# An antibody Fv against the sulfur carrier protein ThiS

The binder covers a patch of Verrucomicrobiae ThiS made of strands, adjoining loops, a short helix and the C-terminal tail.

Target sequence: MQVTVNGTPTQFSGTSSTVAALLDFLGLAGKPVVVELNQRALFPRELASTPLAEGDVLELVQITAGG

Starting Fv: VH: EVQLVQSGAEVKKPGSSVKVSCKASGGIFVYYEFSWVRQAPGQGLEWMGGIIPILEIINYAQKFQGRVTITADESTSTAYMELSSLRSEDTAVYYCAREHIKGPESYDYETSWGQGTLVTVSS VL: NFMLTQPHSVSESPGKTVTISCTRSSGSIGSNYVYWYQQRPGSAPTTVIYRNNNRASGVPDRFSGSIDSSSNSASLTISGLKTEDEADYYCQSYDNNRFIMVFGGGTKLTVL

A model of the two together, with the target as the first chain:
Amino acid sequence: MQVTVNGTPTQFSGTSSTVAALLDFLGLAGKPVVVELNQRALFPRELASTPLAEGDVLELVQITAGG
Amino acid sequence: EVQLVQSGAEVKKPGSSVKVSCKASGGIFVYYEFSWVRQAPGQGLEWMGGIIPILEIINYAQKFQGRVTITADESTSTAYMELSSLRSEDTAVYYCAREHIKGPESYDYETSWGQGTLVTVSS
Amino acid sequence: NFMLTQPHSVSESPGKTVTISCTRSSGSIGSNYVYWYQQRPGSAPTTVIYRNNNRASGVPDRFSGSIDSSSNSASLTISGLKTEDEADYYCQSYDNNRFIMVFGGGTKLTVL
Repeated sequence: MQVTVNGTPTQFSGTSSTVAALLDFLGLAGKPVVVELNQRALFPRELASTPLAEGDVLELVQITAGG
Repeated sequence: EVQLVQSGAEVKKPGSSVKVSCKASGGIFVYYEFSWVRQAPGQGLEWMGGIIPILEIINYAQKFQGRVTITADESTSTAYMELSSLRSEDTAVYYCAREHIKGPESYDYETSWGQGTLVTVSS
Repeated sequence: NFMLTQPHSVSESPGKTVTISCTRSSGSIGSNYVYWYQQRPGSAPTTVIYRNNNRASGVPDRFSGSIDSSSNSASLTISGLKTEDEADYYCQSYDNNRFIMVFGGGTKLTVL
């Protein structure tokens, strides 16, 4: 499946089509990342239960010390 | 324009608890980082802890670990700090402070301060 | 954890320039953003400088912030001193993560 991550088309394949699985695929699992899926902010507790669809648009911002 | 409005002054007895509220207006609440900072009379600023609601991250200063609880309520755009087992040395002005962790404007990253809440602990 | 050390007090005459230092005890001052707050007697702090060198809204351009890697310090510089600049000034940074604030001890600025 293809999604857009921070404006870049991203080909994602895995056994799970969830936002959590995408973050793991990108090497961001467990990191302090603000996630927006189609302009909707997601809490960490929602990531494993939120499905991805073809053409979904994600904005990911990893938060670092002091911004 | 972002404003932080805190609950009113409180007089408390030793051994009791106090819960201070900090209502935010403007911006997107879940993108705030809220910090609680106190100032005893004649003293400097002392960080107590903070919360980032969208990341579900809460940190406490070691000095206050076990006595402080920090929460946020997205539905009311309000952050809370509760300090238990109060002592006379907890007499201070308690401030909330806020910074965006993600925002569209550069000045969103400047810290905003609440007006302060005086908590007096006396017998 | 690290400490931020400020001079206890500084004084200078109106129209002159003062610099308030903020020295980090361990780790690099450049690792995390530095903020500067002004506090007048009886008032809440207000932000003067955010993220090292950005003036907060409404702050005059005679206020500036800087970072000096060689002395491992940040500085707040106030030129053209006015009597209304008399206040306490605090530097603040973060410890390794954006979640832990560290405050300097504060500097009392007197304008004589």

All structures and binding effects here are predicted rather than measured. Numbering is sequential along each chain, with no antibody scheme applied. Each variant is compared with its parent, the best design so far, and replaces it only by improving on it.

## Variant 1

Would heavy-chain Y31E and E56T with light-chain N96S disrupt binding?

Prediction: Yes, severely.

In the parent, heavy-chain Y31 lies against target V34 and A41 and hydrogen-bonds to E36, while heavy-chain E56 forms a salt bridge with target R45. The variant cannot be placed reliably. Losing that bridge and bringing negative charge near target E36 could both hurt, but neither is isolated.

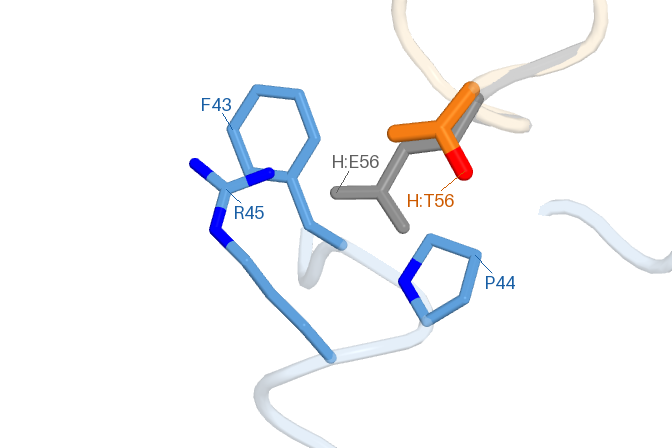
Heavy-chain E56T on the parent's pose near target F43, P44 and R45, with the old side chain gray, the new orange and the target blue. Throughout, dashed lines are the polar contacts of just the one model drawn; the description keeps to bonds found in a majority of the models.

## Variant 2

What is the effect of heavy-chain I57W with light-chain N97Y and F99N on binding?

Prediction: Negative.

Of the original residues, only light-chain F99 makes substantial contact, with target P32. No dependable pose emerges, so the cause remains open.

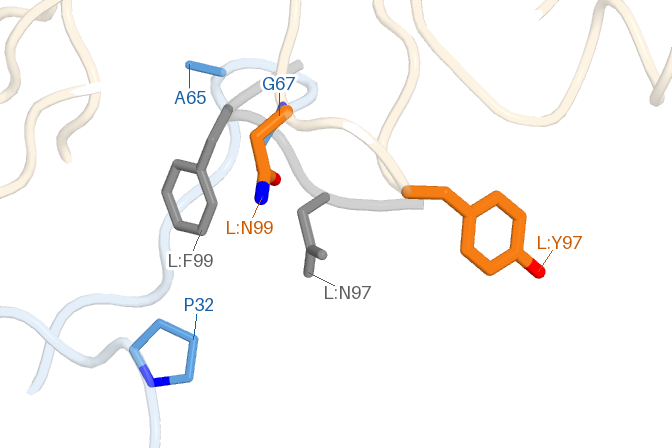
Light-chain F99N and N97Y, with target P32, A65 and G67.

## Variant 3

Which direction does affinity move with light-chain F99P?

Prediction: Upward.

Proline gives up the ring's contact with target P32, but light-chain N32 and Y33 now reach target A65, Y33 through a backbone-to-backbone hydrogen bond. Some packing on target R45 and G66 is lost. Proline may reshape CDR-L3 so that the tail settles against CDR-L1. F99P carries forward.

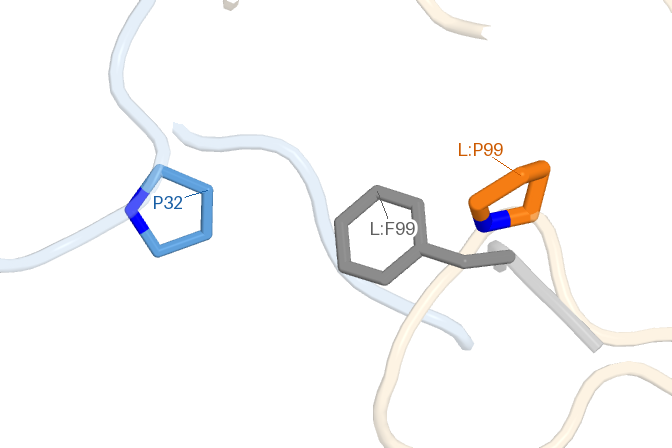
Light-chain F99P, with target P32.

## Variant 4

At a best estimate, does heavy-chain K102M with light-chain Y94E and R98K strengthen, weaken or preserve binding?

Prediction: Weakens it.

Methionine keeps heavy-chain K102's contact with target V61 and adds V34 and E59, but cannot form the salt bridge to E36. Light-chain E94 loses tyrosine's contact with target A65, and light-chain K98 lacks arginine's hydrogen bond to the target T64 backbone. Any of these losses could contribute.

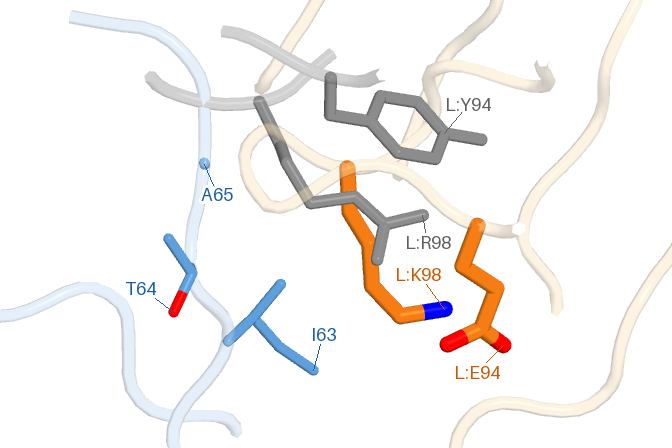
Light-chain R98K and Y94E, with target I63, T64 and A65.

## Variant 5

Would heavy-chain F34S with light-chain N96D and R98K disrupt binding?

Prediction: Yes, severely.

The modelled placement is uncertain. Light-chain R98K removes an arginine that holds the target's tail. Heavy-chain F34 has no stable target contact, though shrinking it might unsettle the loop it supports. These effects cannot be separated.

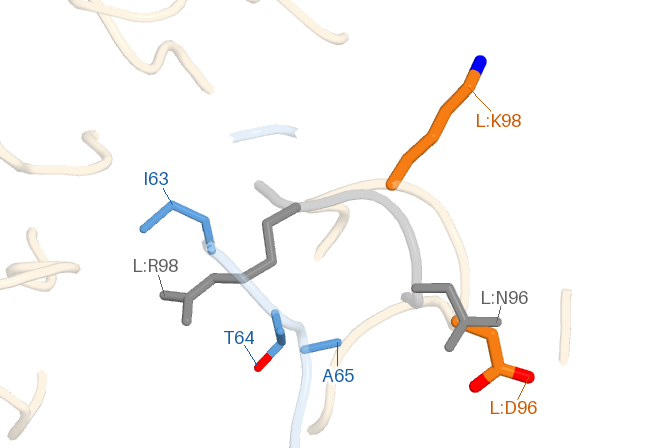
Light-chain R98K and N96D on the parent's pose, with target I63, T64 and A65.

## Variant 6

How does heavy-chain L55I affect binding?

Prediction: Negatively.

Leucine nestles among target P32, V33, V34 and I63. Isoleucine misses V33, although heavy-chain V30 gains contact with target F43. Branching closer to the backbone probably fits this hydrophobic patch less well.

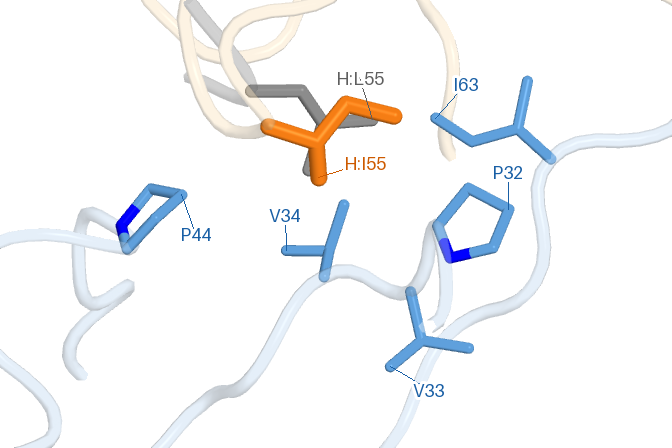
Heavy-chain L55I, with target P32, V33, V34, P44 and I63.

## Variant 7

Which way does affinity move with heavy-chain V30I?

Prediction: Upward.

Valine grazes target A41, and the longer isoleucine also brushes F43. Extra hydrophobic coverage may help, but these light contacts hardly explain the gain, especially as heavy-chain I54 loses target A41 and light-chain R98 loses target I63. V30I joins the parent.

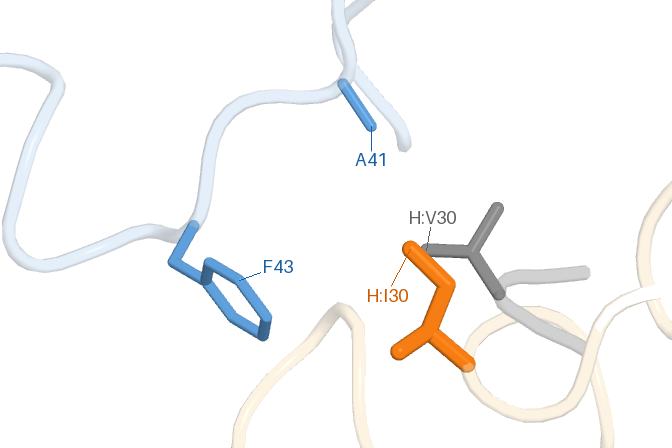
Heavy-chain V30I, with target A41 and F43.

## Variant 8

Are light-chain N32S, Y94S and N97G together likely to strengthen, weaken or preserve binding?

Prediction: Weaken it greatly, by this estimate.

Light-chain Y94 rests against target A65, whereas serine only skims the tail. Light-chain position 32 loses its faint contacts, and the hydrogen bonds from light-chain Y33 and R98 to the target backbone disappear. Together, the smaller residues seem to leave the tail poorly supported.

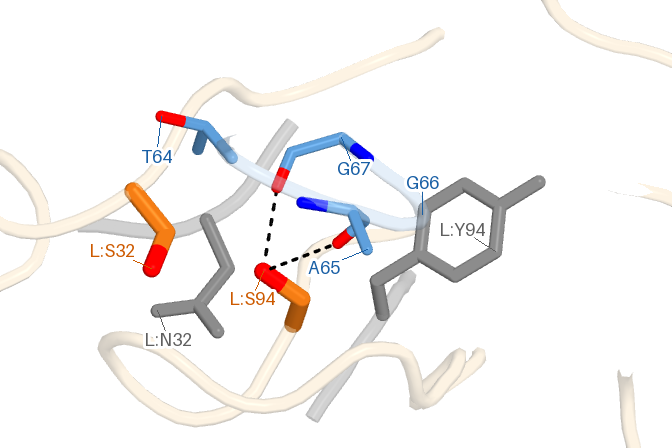
Light-chain Y94S and N32S, with target T64 through G67.

## Variant 9

Would heavy-chain I101F disrupt binding?

Prediction: Yes, severely.

Isoleucine sits against target I63. Phenylalanine instead meets target G30 in a different binding pose, suggesting that the ring does not fit the original site.

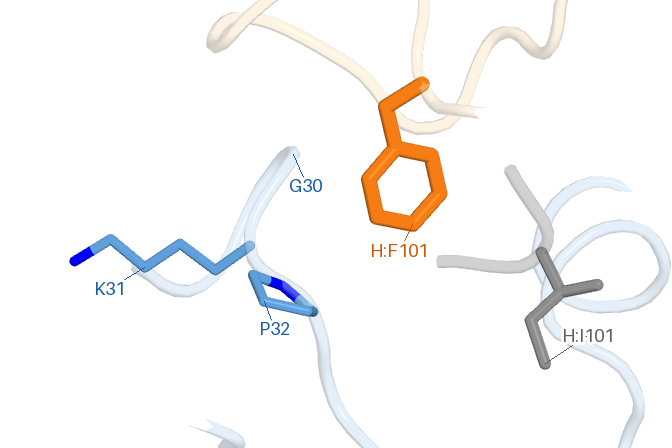
Heavy-chain I101F, with the parent overlaid on the new pose near target G30, K31 and P32.

## Variant 10

In brief, what is the effect of heavy-chain I54L and L55Y with light-chain Y33L?

Prediction: Strongly negative.

In the parent, heavy-chain I54 and L55 cover the hydrophobic patch around target V34, while light-chain Y33 holds target A65 and G66. The variant has no trustworthy pose. Disturbing both regions is a plausible cause, with each substitution's share unknown.

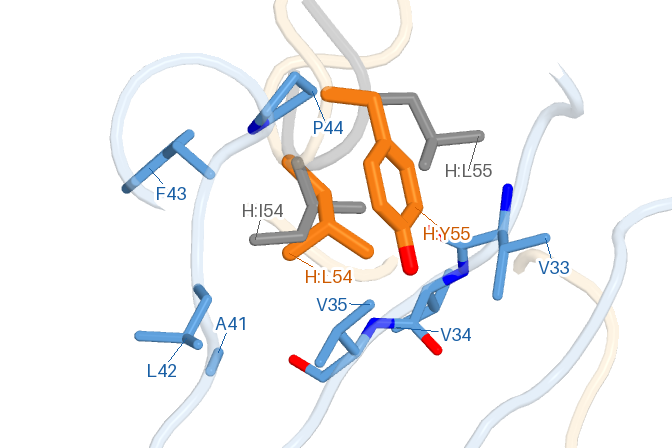
Heavy-chain L55Y and I54L on the parent's pose, with target V33 through V35 and A41 through P44.

## Variant 11

Which direction does affinity move with light-chain P99F?

Prediction: Downward.

Unlike proline, the restored phenylalanine contacts target P32, I63 and A65, and heavy-chain E56 gains a hydrogen bond to target R45. However, light-chain Y33 and R98 lose their hydrogen bonds to the tail backbone. In this parent, those bonds appear to be worth more.

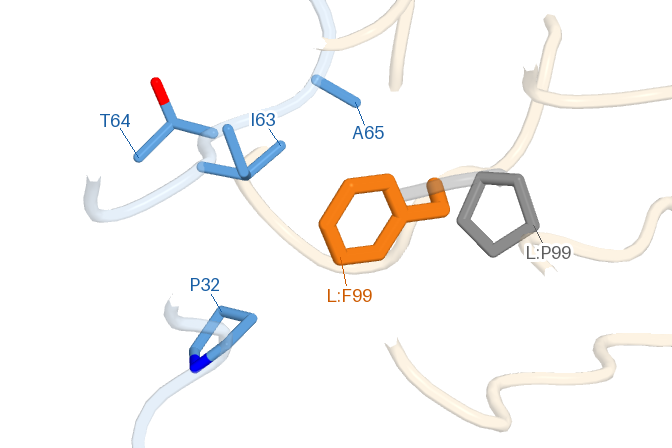
Light-chain P99F, with target P32, I63, T64 and A65.

## Variant 12

At a best estimate, does light-chain R98K alone strengthen, weaken or preserve binding?

Prediction: Weakens it.

Lysine keeps the charge and the contact with target A65, but neither touches T64 nor hydrogen-bonds to its backbone. Arginine's reach and broad guanidinium group probably matter in this arrangement of the tail.

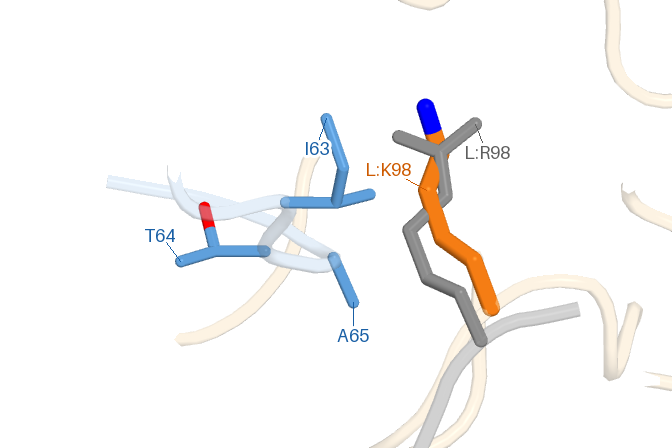
Light-chain R98K, with target I63, T64 and A65.

## Variant 13

Would heavy-chain K102M and G103E with light-chain R98K disrupt binding?

Prediction: Yes, severely.

No reliable complex is modelled. The substitutions replace the parent's polar partners for target E36 and T64. Heavy-chain G103 has no lasting target contact, but losing its flexibility could also strain CDR-H3.

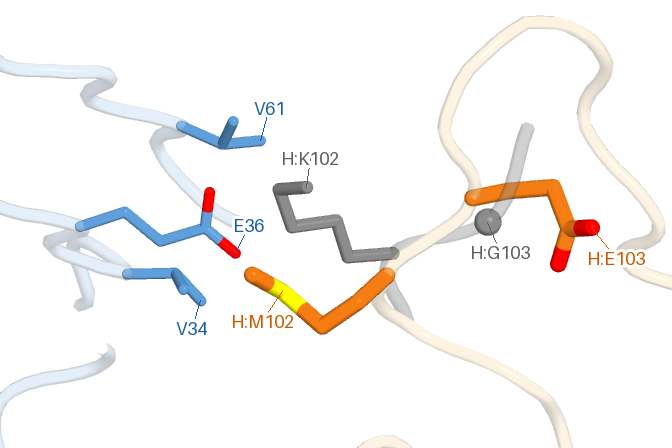
Heavy-chain K102M and G103E on the parent's pose, with target V34, E36 and V61.

## Variant 14

In brief, what does light-chain S31R do to binding?

Prediction: Its effect is strongly negative.

Serine and arginine both merely graze target G66 and G67, so the direct contacts do not explain the drop. Light-chain Y33 and Y94 lose their packing against target A65, which suggests an indirect disturbance.

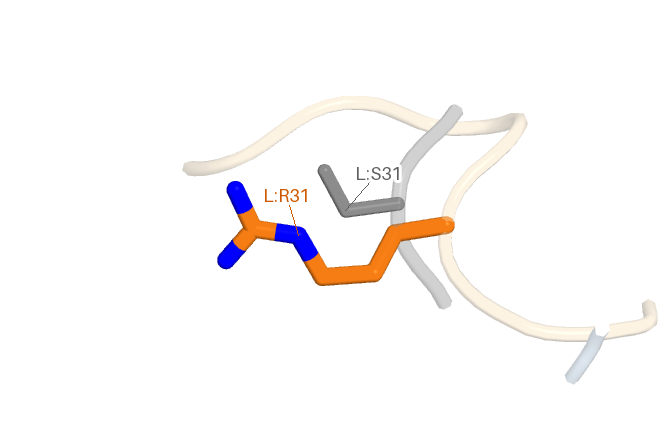
Light-chain S31R, with no target residue near enough to draw.

## Variant 15

Which way does affinity move with light-chain N32L?

Prediction: Sharply downward.

Asparagine only brushes target A65 and G66, yet with leucine the binder finds no convincing pose. The contacts leave this unexplained, although the polar amide may help shape CDR-L1.

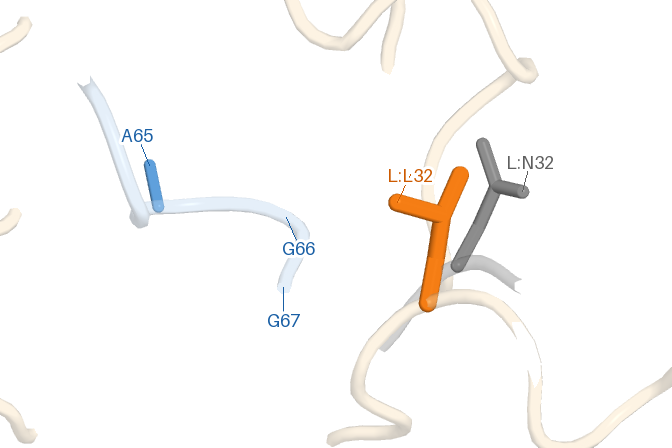
Light-chain N32L, with target A65, G66 and G67.

## Variant 16

Is heavy-chain E99K with light-chain R98K and P99F likely to strengthen, weaken or preserve binding?

Prediction: Strengthen it, by this estimate.

Heavy-chain K99 reaches target G66, where glutamate has no stable contact, and heavy-chain Y109 picks up target G67. Light-chain F99 adds packing against target P32, I63, T64 and A65, while light-chain K98 disengages and Y33 releases target A65 and G66. Heavy-chain E56 also gains a hydrogen bond to the target R45 backbone.

Each light-chain substitution is unfavorable alone in this same parent, so context matters. The combination appears to hold the tail differently, though no variant isolates heavy-chain E99K. All three are kept.

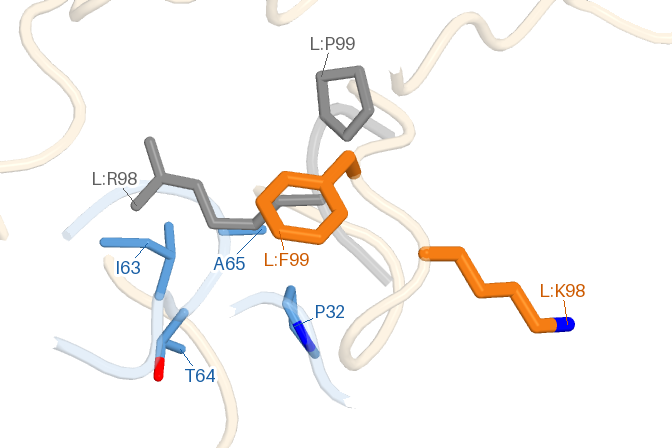
Light-chain P99F and R98K, with target P32, I63, T64 and A65.

## What ThiS wants from a binder

Variant 16 is the best overall and is predicted to bind far better than the start. It carries heavy-chain V30I and E99K and light-chain R98K, with light-chain position 99 back at phenylalanine.

Final Fv: VH: EVQLVQSGAEVKKPGSSVKVSCKASGGIFIYYEFSWVRQAPGQGLEWMGGIIPILEIINYAQKFQGRVTITADESTSTAYMELSSLRSEDTAVYYCARKHIKGPESYDYETSWGQGTLVTVSS VL: NFMLTQPHSVSESPGKTVTISCTRSSGSIGSNYVYWYQQRPGSAPTTVIYRNNNRASGVPDRFSGSIDSSSNSASLTISGLKTEDEADYYCQSYDNNKFIMVFGGGTKLTVL

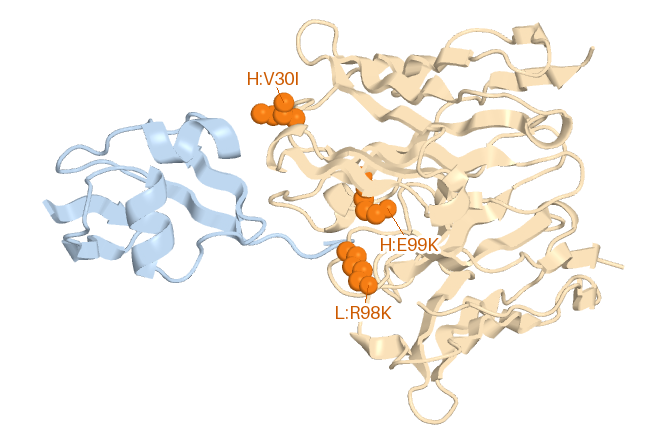
The final complex, with the target pale blue, the binder pale orange and side chains that differ from the start as orange spheres.

Over target P32, V34, F43 and I63, the predictions favor closely fitted aliphatic side chains: heavy-chain I30, I54, L55 and I101. Around these, the favored designs retain heavy-chain Y31 and K102 as hydrogen-bond and salt-bridge partners for target E36, and acidic heavy-chain E56 opposite target R45.

Along the tail, where the target's small residues leave the backbone exposed, the favored arrangement is largely aromatic: light-chain Y33, Y35, Y94 and F99 and heavy-chain Y109, joined by heavy-chain K99. Light-chain Y35 also hydrogen-bonds to the target G66 backbone.

The predictions argue against heavy-chain L55I and I101F, light-chain S31R and N32L, and combinations that remove the salt bridges. They favor choosing light-chain positions 98 and 99 together with their surroundings: arginine and proline do best alongside heavy-chain E99, while lysine and phenylalanine accompany heavy-chain K99 in the best design.